The target is a bacterial DUF503 domain-containing protein.

Target sequence: MVVGVLKLRFRLFGVASLKEKRKVVKGIIGRIQTHFQAAAAETDLNDLHQSAEVGVTIVGNDARLINSRLDKIVDAVEAWGLAVITESEMEIIHL

Starting nanobody, numbered sequentially along its chain: EVQLVESGGGLVQPGGSLTLSCAASGFTFSSYIMAWYRQAPGKKRELVAGIYTSGNTGYMDSVKGRFTISRDNAKNSVYLQMNSLRAEDTAVYYCAAYLREGYRGDDDYSYWGQGTLVTVSS

Here is the predicted structure of the unmutated complex.
């Protein structure tokens, strides 16, 4: 069993409140889930209105395919222009 | 040494236009994500626009359709074309640069400029 993990950190455009932040972050998570059939969630809410962290996971049996899919997720999030990706980290785990 | 130098700020009437420029030196410009921030008096600094190394862009909602971020890697420069300016656009505008690799933190940017003042007043 192979698990792909992606951690994304964002800087958000002009967000004045946690409510506005949650709307933007939920939008990013929803698009990832819909377009890539990946599990995604917000993984750090350290009270910064203008920053967020989202974790993404994919399970399968082909590490190269999982790595390619995670790369495509990063490219799509960048192209959507909903936030600025300030950090992306990827790990492939064999179980 | 790394430098980010903003220019093009000034006094402009509502509905007017300005082009901000940011000249970069001391780092491999084409490897950095570039951004414009602004800070109005008594307010928190806010991200206005960003441009990736791929050329992909993003904007805050209130400036979409009015502002355009661009970059020229040959001139080590990033620009902000500001059209249809409003009083609420009055702020000090900052150029910022991010390097994905070797960068960590929620609020940290690799480099910042000194800022250029934009005043929109009738």

All structures and binding effects described here were computed, not observed.

## Mutant 1: Y52->H and E101->I

In the starting binder, the first reference, CDR2 residue Y52 rested against target E78 and I85 and hydrogen-bonded to the backbone of A83 and I85. Binder E101, in CDR3, had no stable contact. Together, Y52->H and E101->I gave a far worse predicted binder. No reliable complex emerged, and neither substitution could be blamed alone.

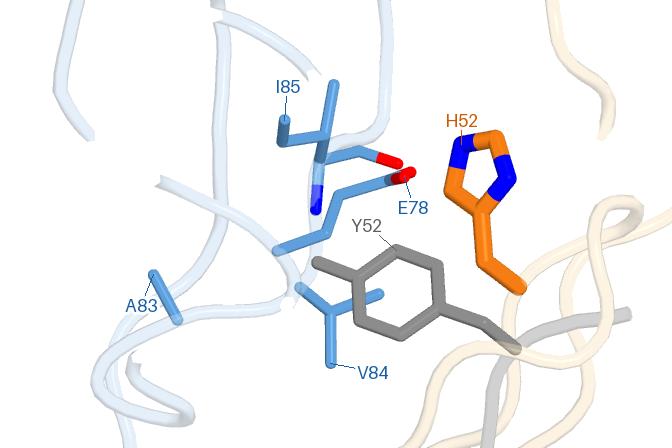
Y52->H near target E78, A83, V84 and I85, with the old side chain gray, the new one orange and the target blue. These views use one predicted model apiece and draw its polar contacts as dashes; a bond that most other predictions lack is treated as absent in the text.

## Mutant 2: Y109->D

Binder Y109, in CDR3, made no lasting contact with the target. The Y109->D form was predicted to grip far less tightly. It could not be placed with confidence, and the contacts did not explain why.

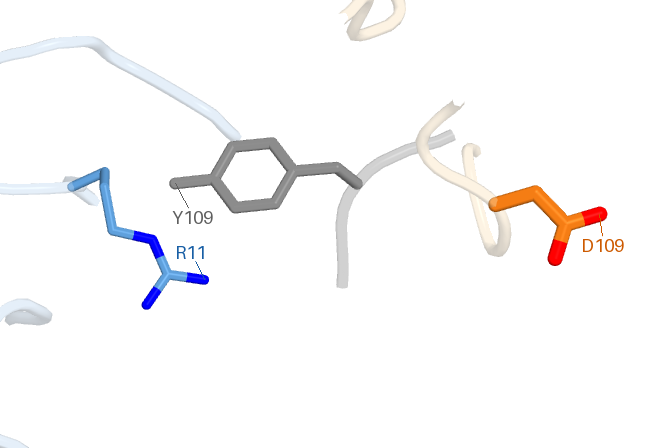
Y109->D, overlaid on the reference pose, near target R11.

## Mutant 3: G58->N and R104->H

Binder G58, in CDR2, grazed target F13 and G81, while CDR3 residue R104 had no regular partner. With G58->N and R104->H, modelled binding weakened sharply relative to the reference. No dependable pose remained. Crowding at position 58 was plausible, but the two effects were not separated.

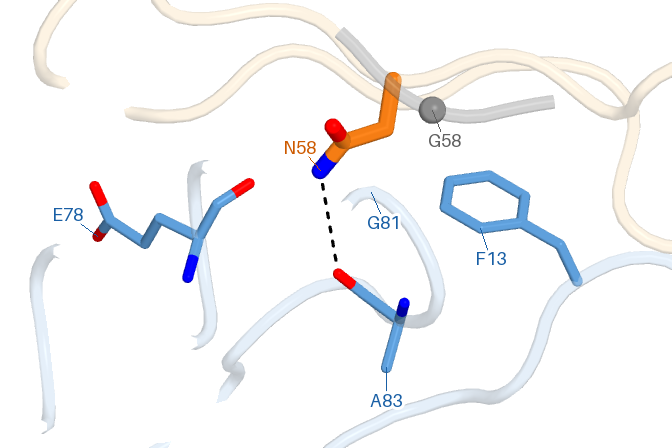
G58->N near target F13, E78, G81 and A83.

## Mutant 4: Y52->H and D107->S

Binder Y52 linked target E78, on a helix, with I85, on a strand; CDR3 residue D107 had no stable contact. The computed verdict on Y52->H with D107->S was inconsequential. H52 kept the E78 contact and the I85 backbone bond. Binder N56 gained a hydrogen bond to target E78, and binder Y98 met target R11, perhaps offsetting the lost A83 bond.

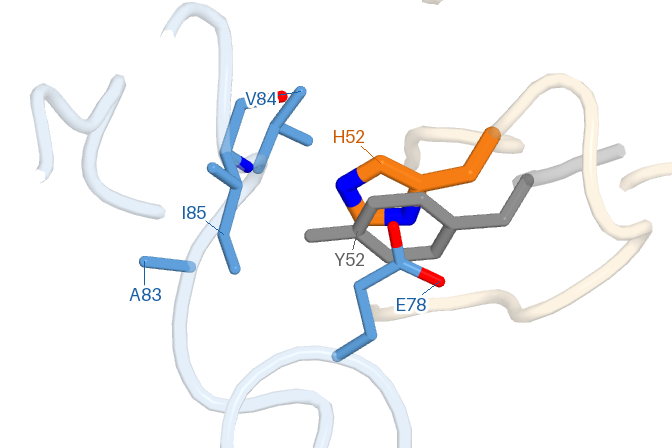
Y52->H beside target E78, A83, V84 and I85.

## Mutant 5: I33->T

Binder I33, in CDR1, lightly touched target V84 and I85. I33->T gave a better predicted binder and became the reference. T33 only brushed V84, but binder N56, Y98 and E101 gained contacts with target E78, V84 and E87, respectively. The smaller side chain may have let neighboring loops settle closer.

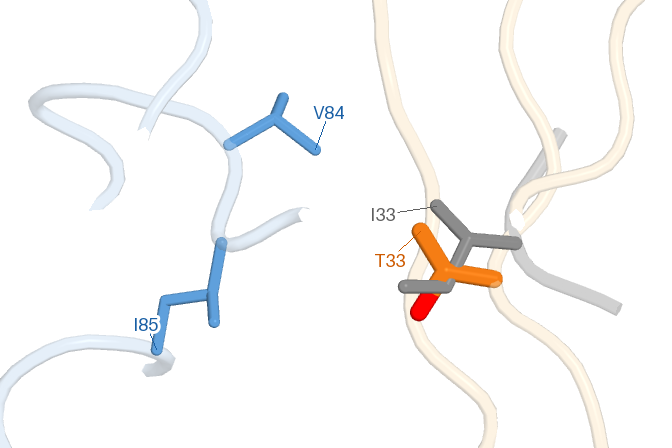
I33->T near target V84 and I85.

## Mutant 6: Y52->W

Binder Y52 hydrogen-bonded to the target backbone at A83 and I85. The Y52->W form was expected to grip less tightly. Tryptophan spread over target F13, E78, G81, A83 and V84 but made neither bond, and binder S54 lost its bond to E78. Broader packing apparently could not replace the tyrosine hydroxyl.

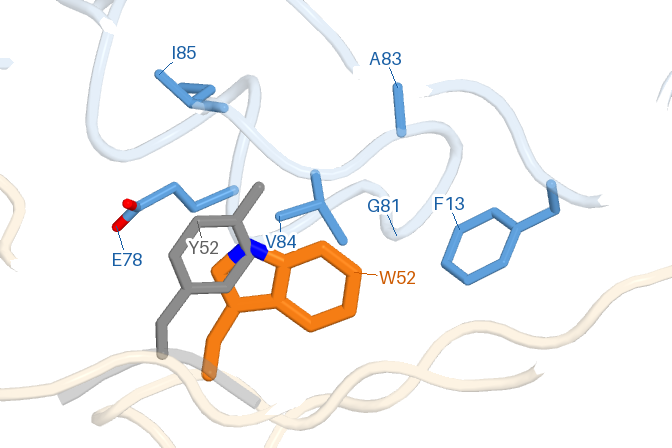
Y52->W among target F13, E78, G81, A83, V84 and I85.

## Mutant 7: G50->L

Binder G50, in CDR2, lay just within reach of target F13 and V84. With G50->L, predicted binding fell far below the reference. No convincing complex formed, suggesting that even this hydrophobic patch had no room for leucine.

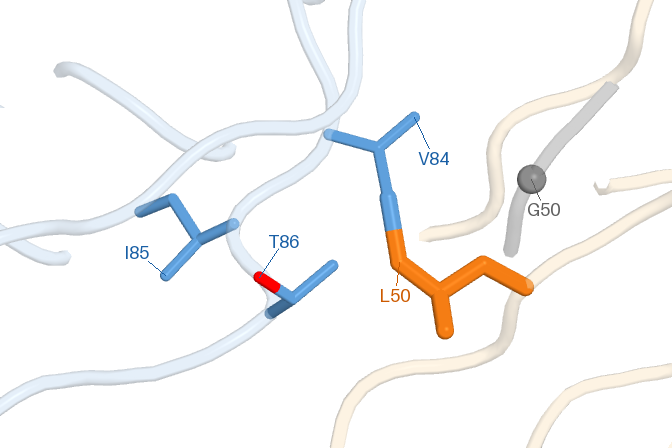
G50->L near target V84, I85 and T86.

## Mutant 8: Y59->V

Binder Y59, in CDR2, skimmed target F13. Y59->V was computed to be detrimental. Valine kept that light touch and binder Y37 reached target R11, but binder S54 and N56 lost their contacts with target E78, as did binder E101 with E87. The aromatic ring may have supported the loop's shape.

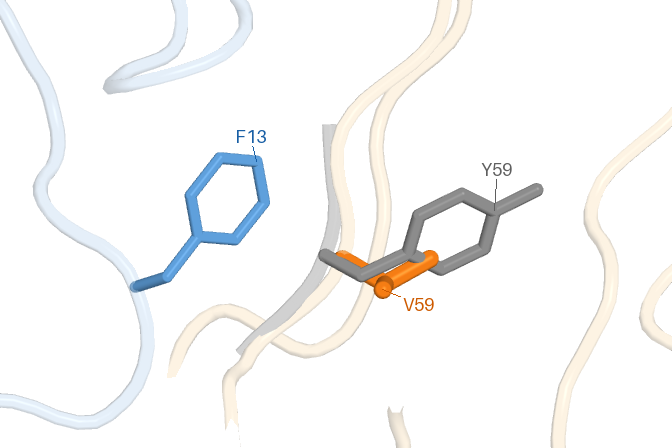
Y59->V beside target F13.

## Mutant 9: Y59->F

Binder Y59 had only its marginal contact with target F13. Y59->F brought essentially no change in predicted binding. That contact survived, as did CDR2's hold on target E78, although binder E101 left target E87. The ring here seemed to matter more than its hydroxyl.

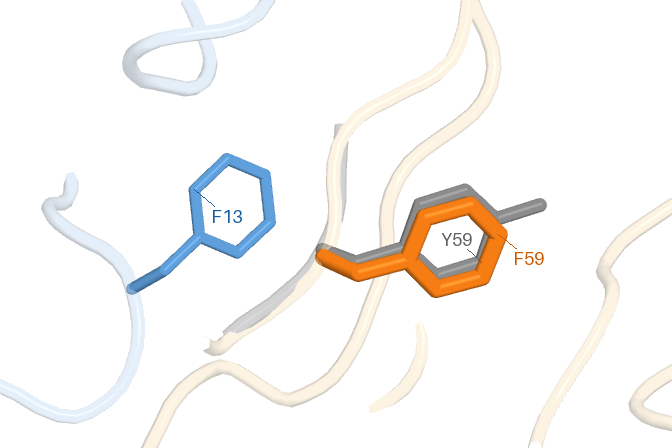
Y59->F beside target F13.

## Mutant 10: G58->D

Binder G58 sat at the edge of target F13 and G81. The G58->D form was predicted to grip far less tightly. It had no trustworthy pose. Aspartate may have crowded a narrow space while bringing negative charge near target E78.

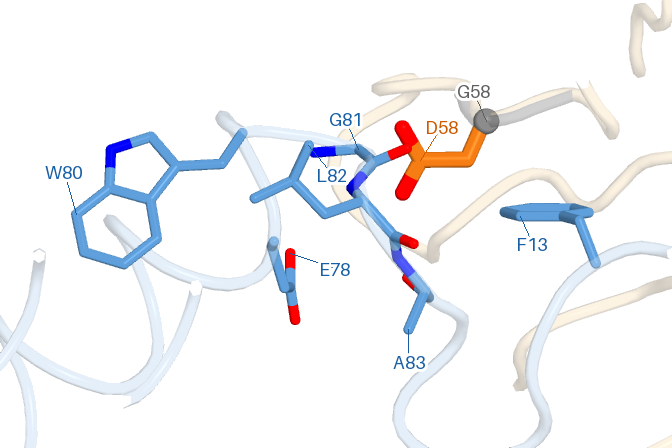
G58->D, overlaid on the reference pose, near target F13, E78, W80 and G81.

## Mutant 11: E101->H and R104->S

Binder E101 lay against target E87, a like charge, while binder R104 had no steady partner. With E101->H and R104->S, modelled binding improved, and both joined I33->T in the reference. H101 grazed target D71 and S88, S104 grazed target E89, and binder G102 formed a backbone-to-backbone hydrogen bond with S88, though binder S54 lost its E78 bond. Relief of repulsion was a plausible reason, but neither substitution was tested alone.

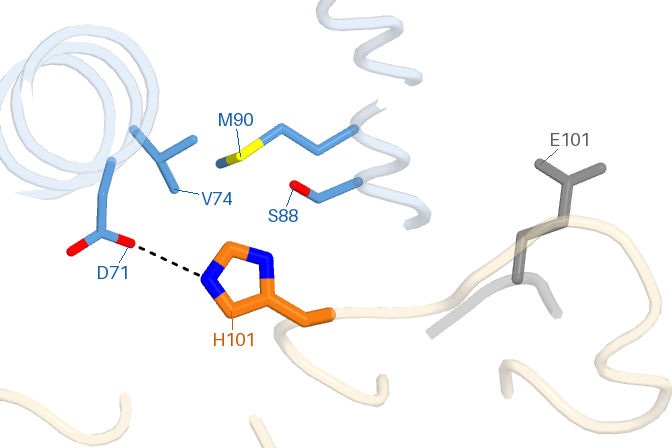
E101->H near target D71, V74, S88 and M90, with the earlier binder overlaid on the mutant's pose.

## Mutant 12: R100->K

Binder R100, in CDR3, formed salt bridges with D71, D75 and E78 along the target helix. The computed verdict on R100->K was detrimental. Lysine merely brushed target E78 and S88, and binder Y98 lost target V84. Charge alone seemed insufficient without arginine's reach and broad guanidinium group.

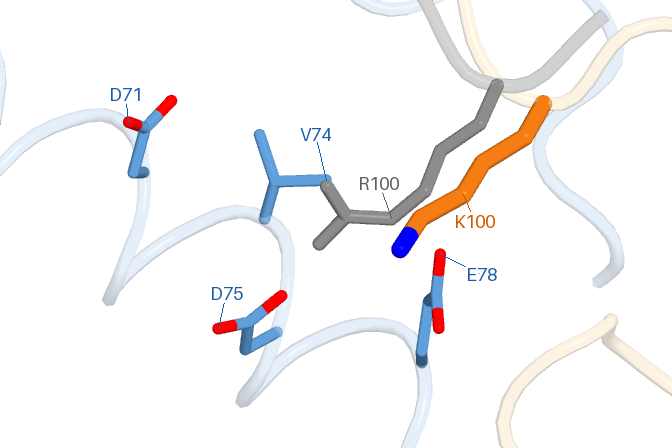
R100->K near target D71, V74, D75 and E78.

## Mutant 13: R100->L

The reference still bridged the target's acidic helix through R100. R100->L gave a worse predicted binder. Leucine settled against target I85 and binder S54 regained its bond to target E78, but these apparently did not repay the lost salt bridges.

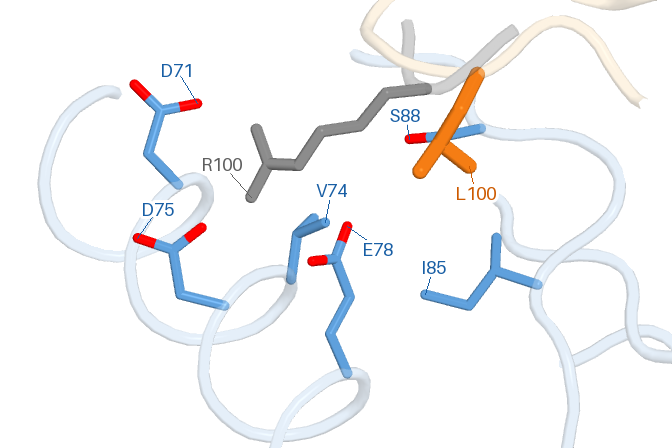
R100->L near target D71, D75, E78 and I85.

## Mutant 14: Y52->R

Binder Y52 nestled against target E78 and I85 while bonding to the nearby backbone. The Y52->R form was expected to hold the target far less tightly. No clear binding mode emerged. Despite the adjacent acid, a flexible cation probably could not fill the role of a rigid ring.

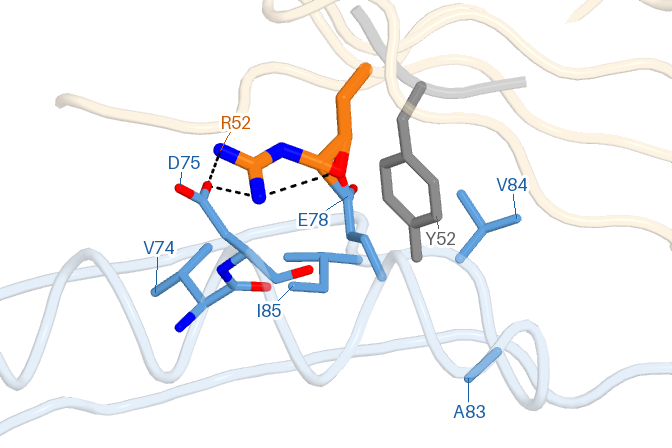
Y52->R near target D75, E78, A83 and I85.

## Mutant 15: Y52->W and N56->R

Binder Y52 bonded to the target backbone, and its CDR2 neighbor N56 leaned on target E78 and A79. With Y52->W and N56->R, predicted binding weakened greatly. W52 again lacked the backbone bonds, R56 kept only A79, and binder G102 lost its bond to target S88. Arginine may have compounded tryptophan's cost, though it was not tested alone.

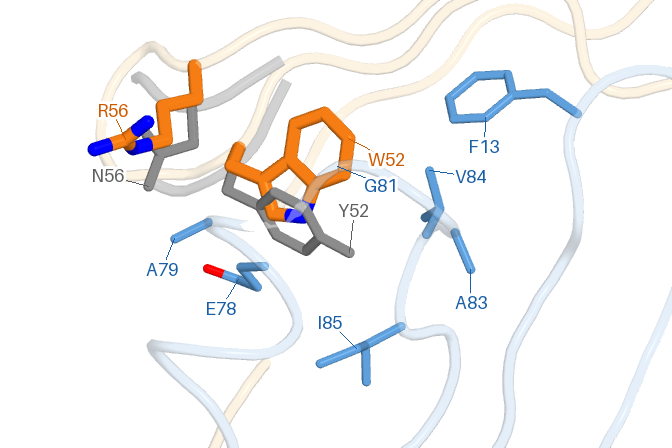
Y52->W and N56->R near target F13, E78, A79, G81 and V84.

## Mutant 16: Y52->H and N56->S

Binder Y52 and N56 both pressed against target E78. Y52->H with N56->S was computed to be detrimental. H52 still met E78 but made no backbone bonds, and S56 only skimmed target E78 and A79. A new hydrogen bond between binder S104 and target E89 seemingly could not offset the looser CDR2 contact.

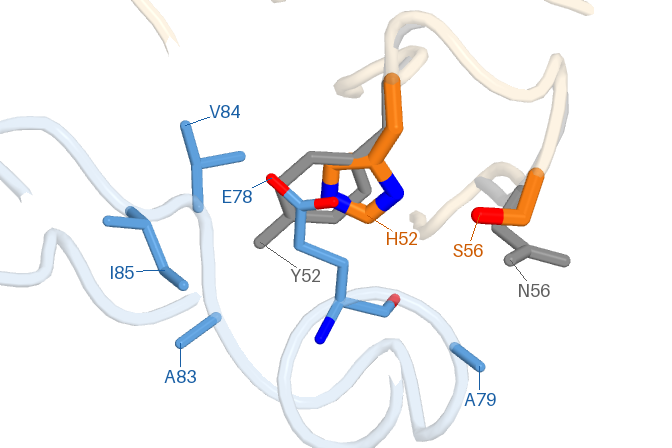
Y52->H and N56->S near target E78, A79, A83 and I85.

## Mutant 17: H101->F

Binder H101 made glancing contact with target D71 and S88. H101->F left predicted binding about the same, so the reference kept histidine. Phenylalanine lay against target V74, S88 and M90, and binder R100 gained a backbone hydrogen bond with S88. Why these additions brought no advantage was unclear.

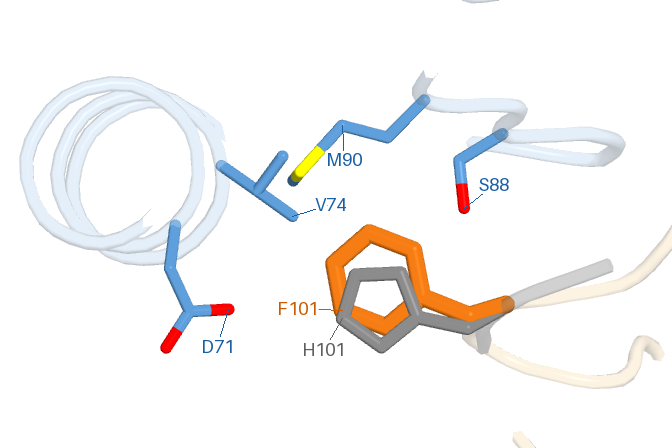
H101->F near target D71, V74, S88 and M90.

## Mutant 18: S54->R

Binder S54, in CDR2, only just reached target E78. The S54->R form was predicted to grip more tightly and became the reference. R54 formed a salt bridge with target D75, although binder G102 lost its bond to target S88. A long, positive side chain likely suited this acidic helix better than short serine.

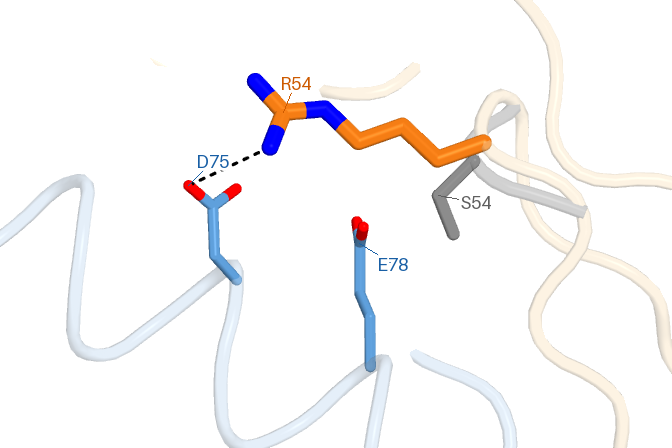
S54->R near target D75 and E78.

## Mutant 19: R100->Y

Binder R100 now paired with target D75 and E78. With R100->Y, modelled binding dropped far below the reference. The mutant could not be reliably placed, probably because tyrosine removed the charge and added a rigid ring that fitted poorly.

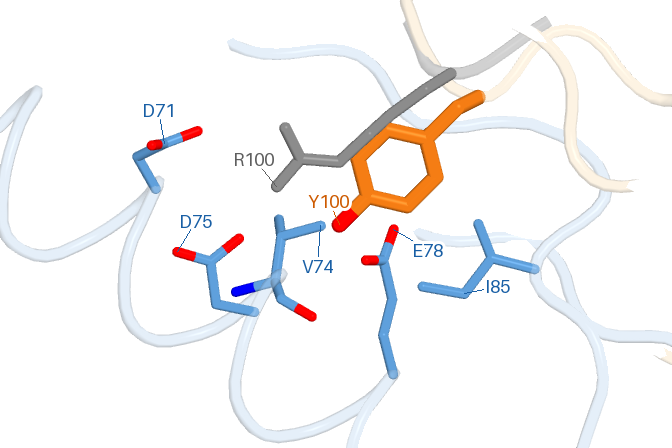
R100->Y, overlaid on the reference pose, near target D71, D75, E78 and I85.

## What the predictions favored

The best design carried I33->T, S54->R, E101->H and R104->S, and was predicted to bind far better than the start, with a confidently modelled interface.

Final sequence: EVQLVESGGGLVQPGGSLTLSCAASGFTFSSYTMAWYRQAPGKKRELVAGIYTRGNTGYMDSVKGRFTISRDNAKNSVYLQMNSLRAEDTAVYYCAAYLRHGYSGDDDYSYWGQGTLVTVSS

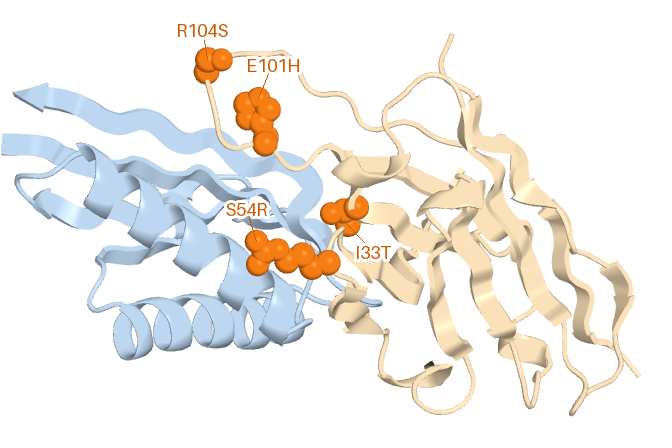
The final complex, with the target pale blue, the binder pale orange and side chains differing from the start as orange spheres.

The predictions favored arginines at binder positions 54 and 100, facing the target's acidic helix around D75 and E78. They favored tyrosine at 52, which combined packing with hydrogen bonds to the target backbone, alongside N56 against target E78 and A79. Histidine at 52 was tolerated in only one of its pairings.

Binder Y37, L47, M60 and Y98 covered the target surface from R11 to G14 and around V84 and T86, with backbone hydrogen bonds involving binder R45 and L47. These positions were never varied, so their preferences remained untested.

Around this core, the predictions preferred threonine at binder position 33, glycine at 50 and 58, an aromatic ring at 59, and histidine or phenylalanine at 101 together with serine at 104. They argued against replacing R100, even with lysine, against tryptophan or arginine at 52, against added bulk at the two glycines, and against aspartate at 109.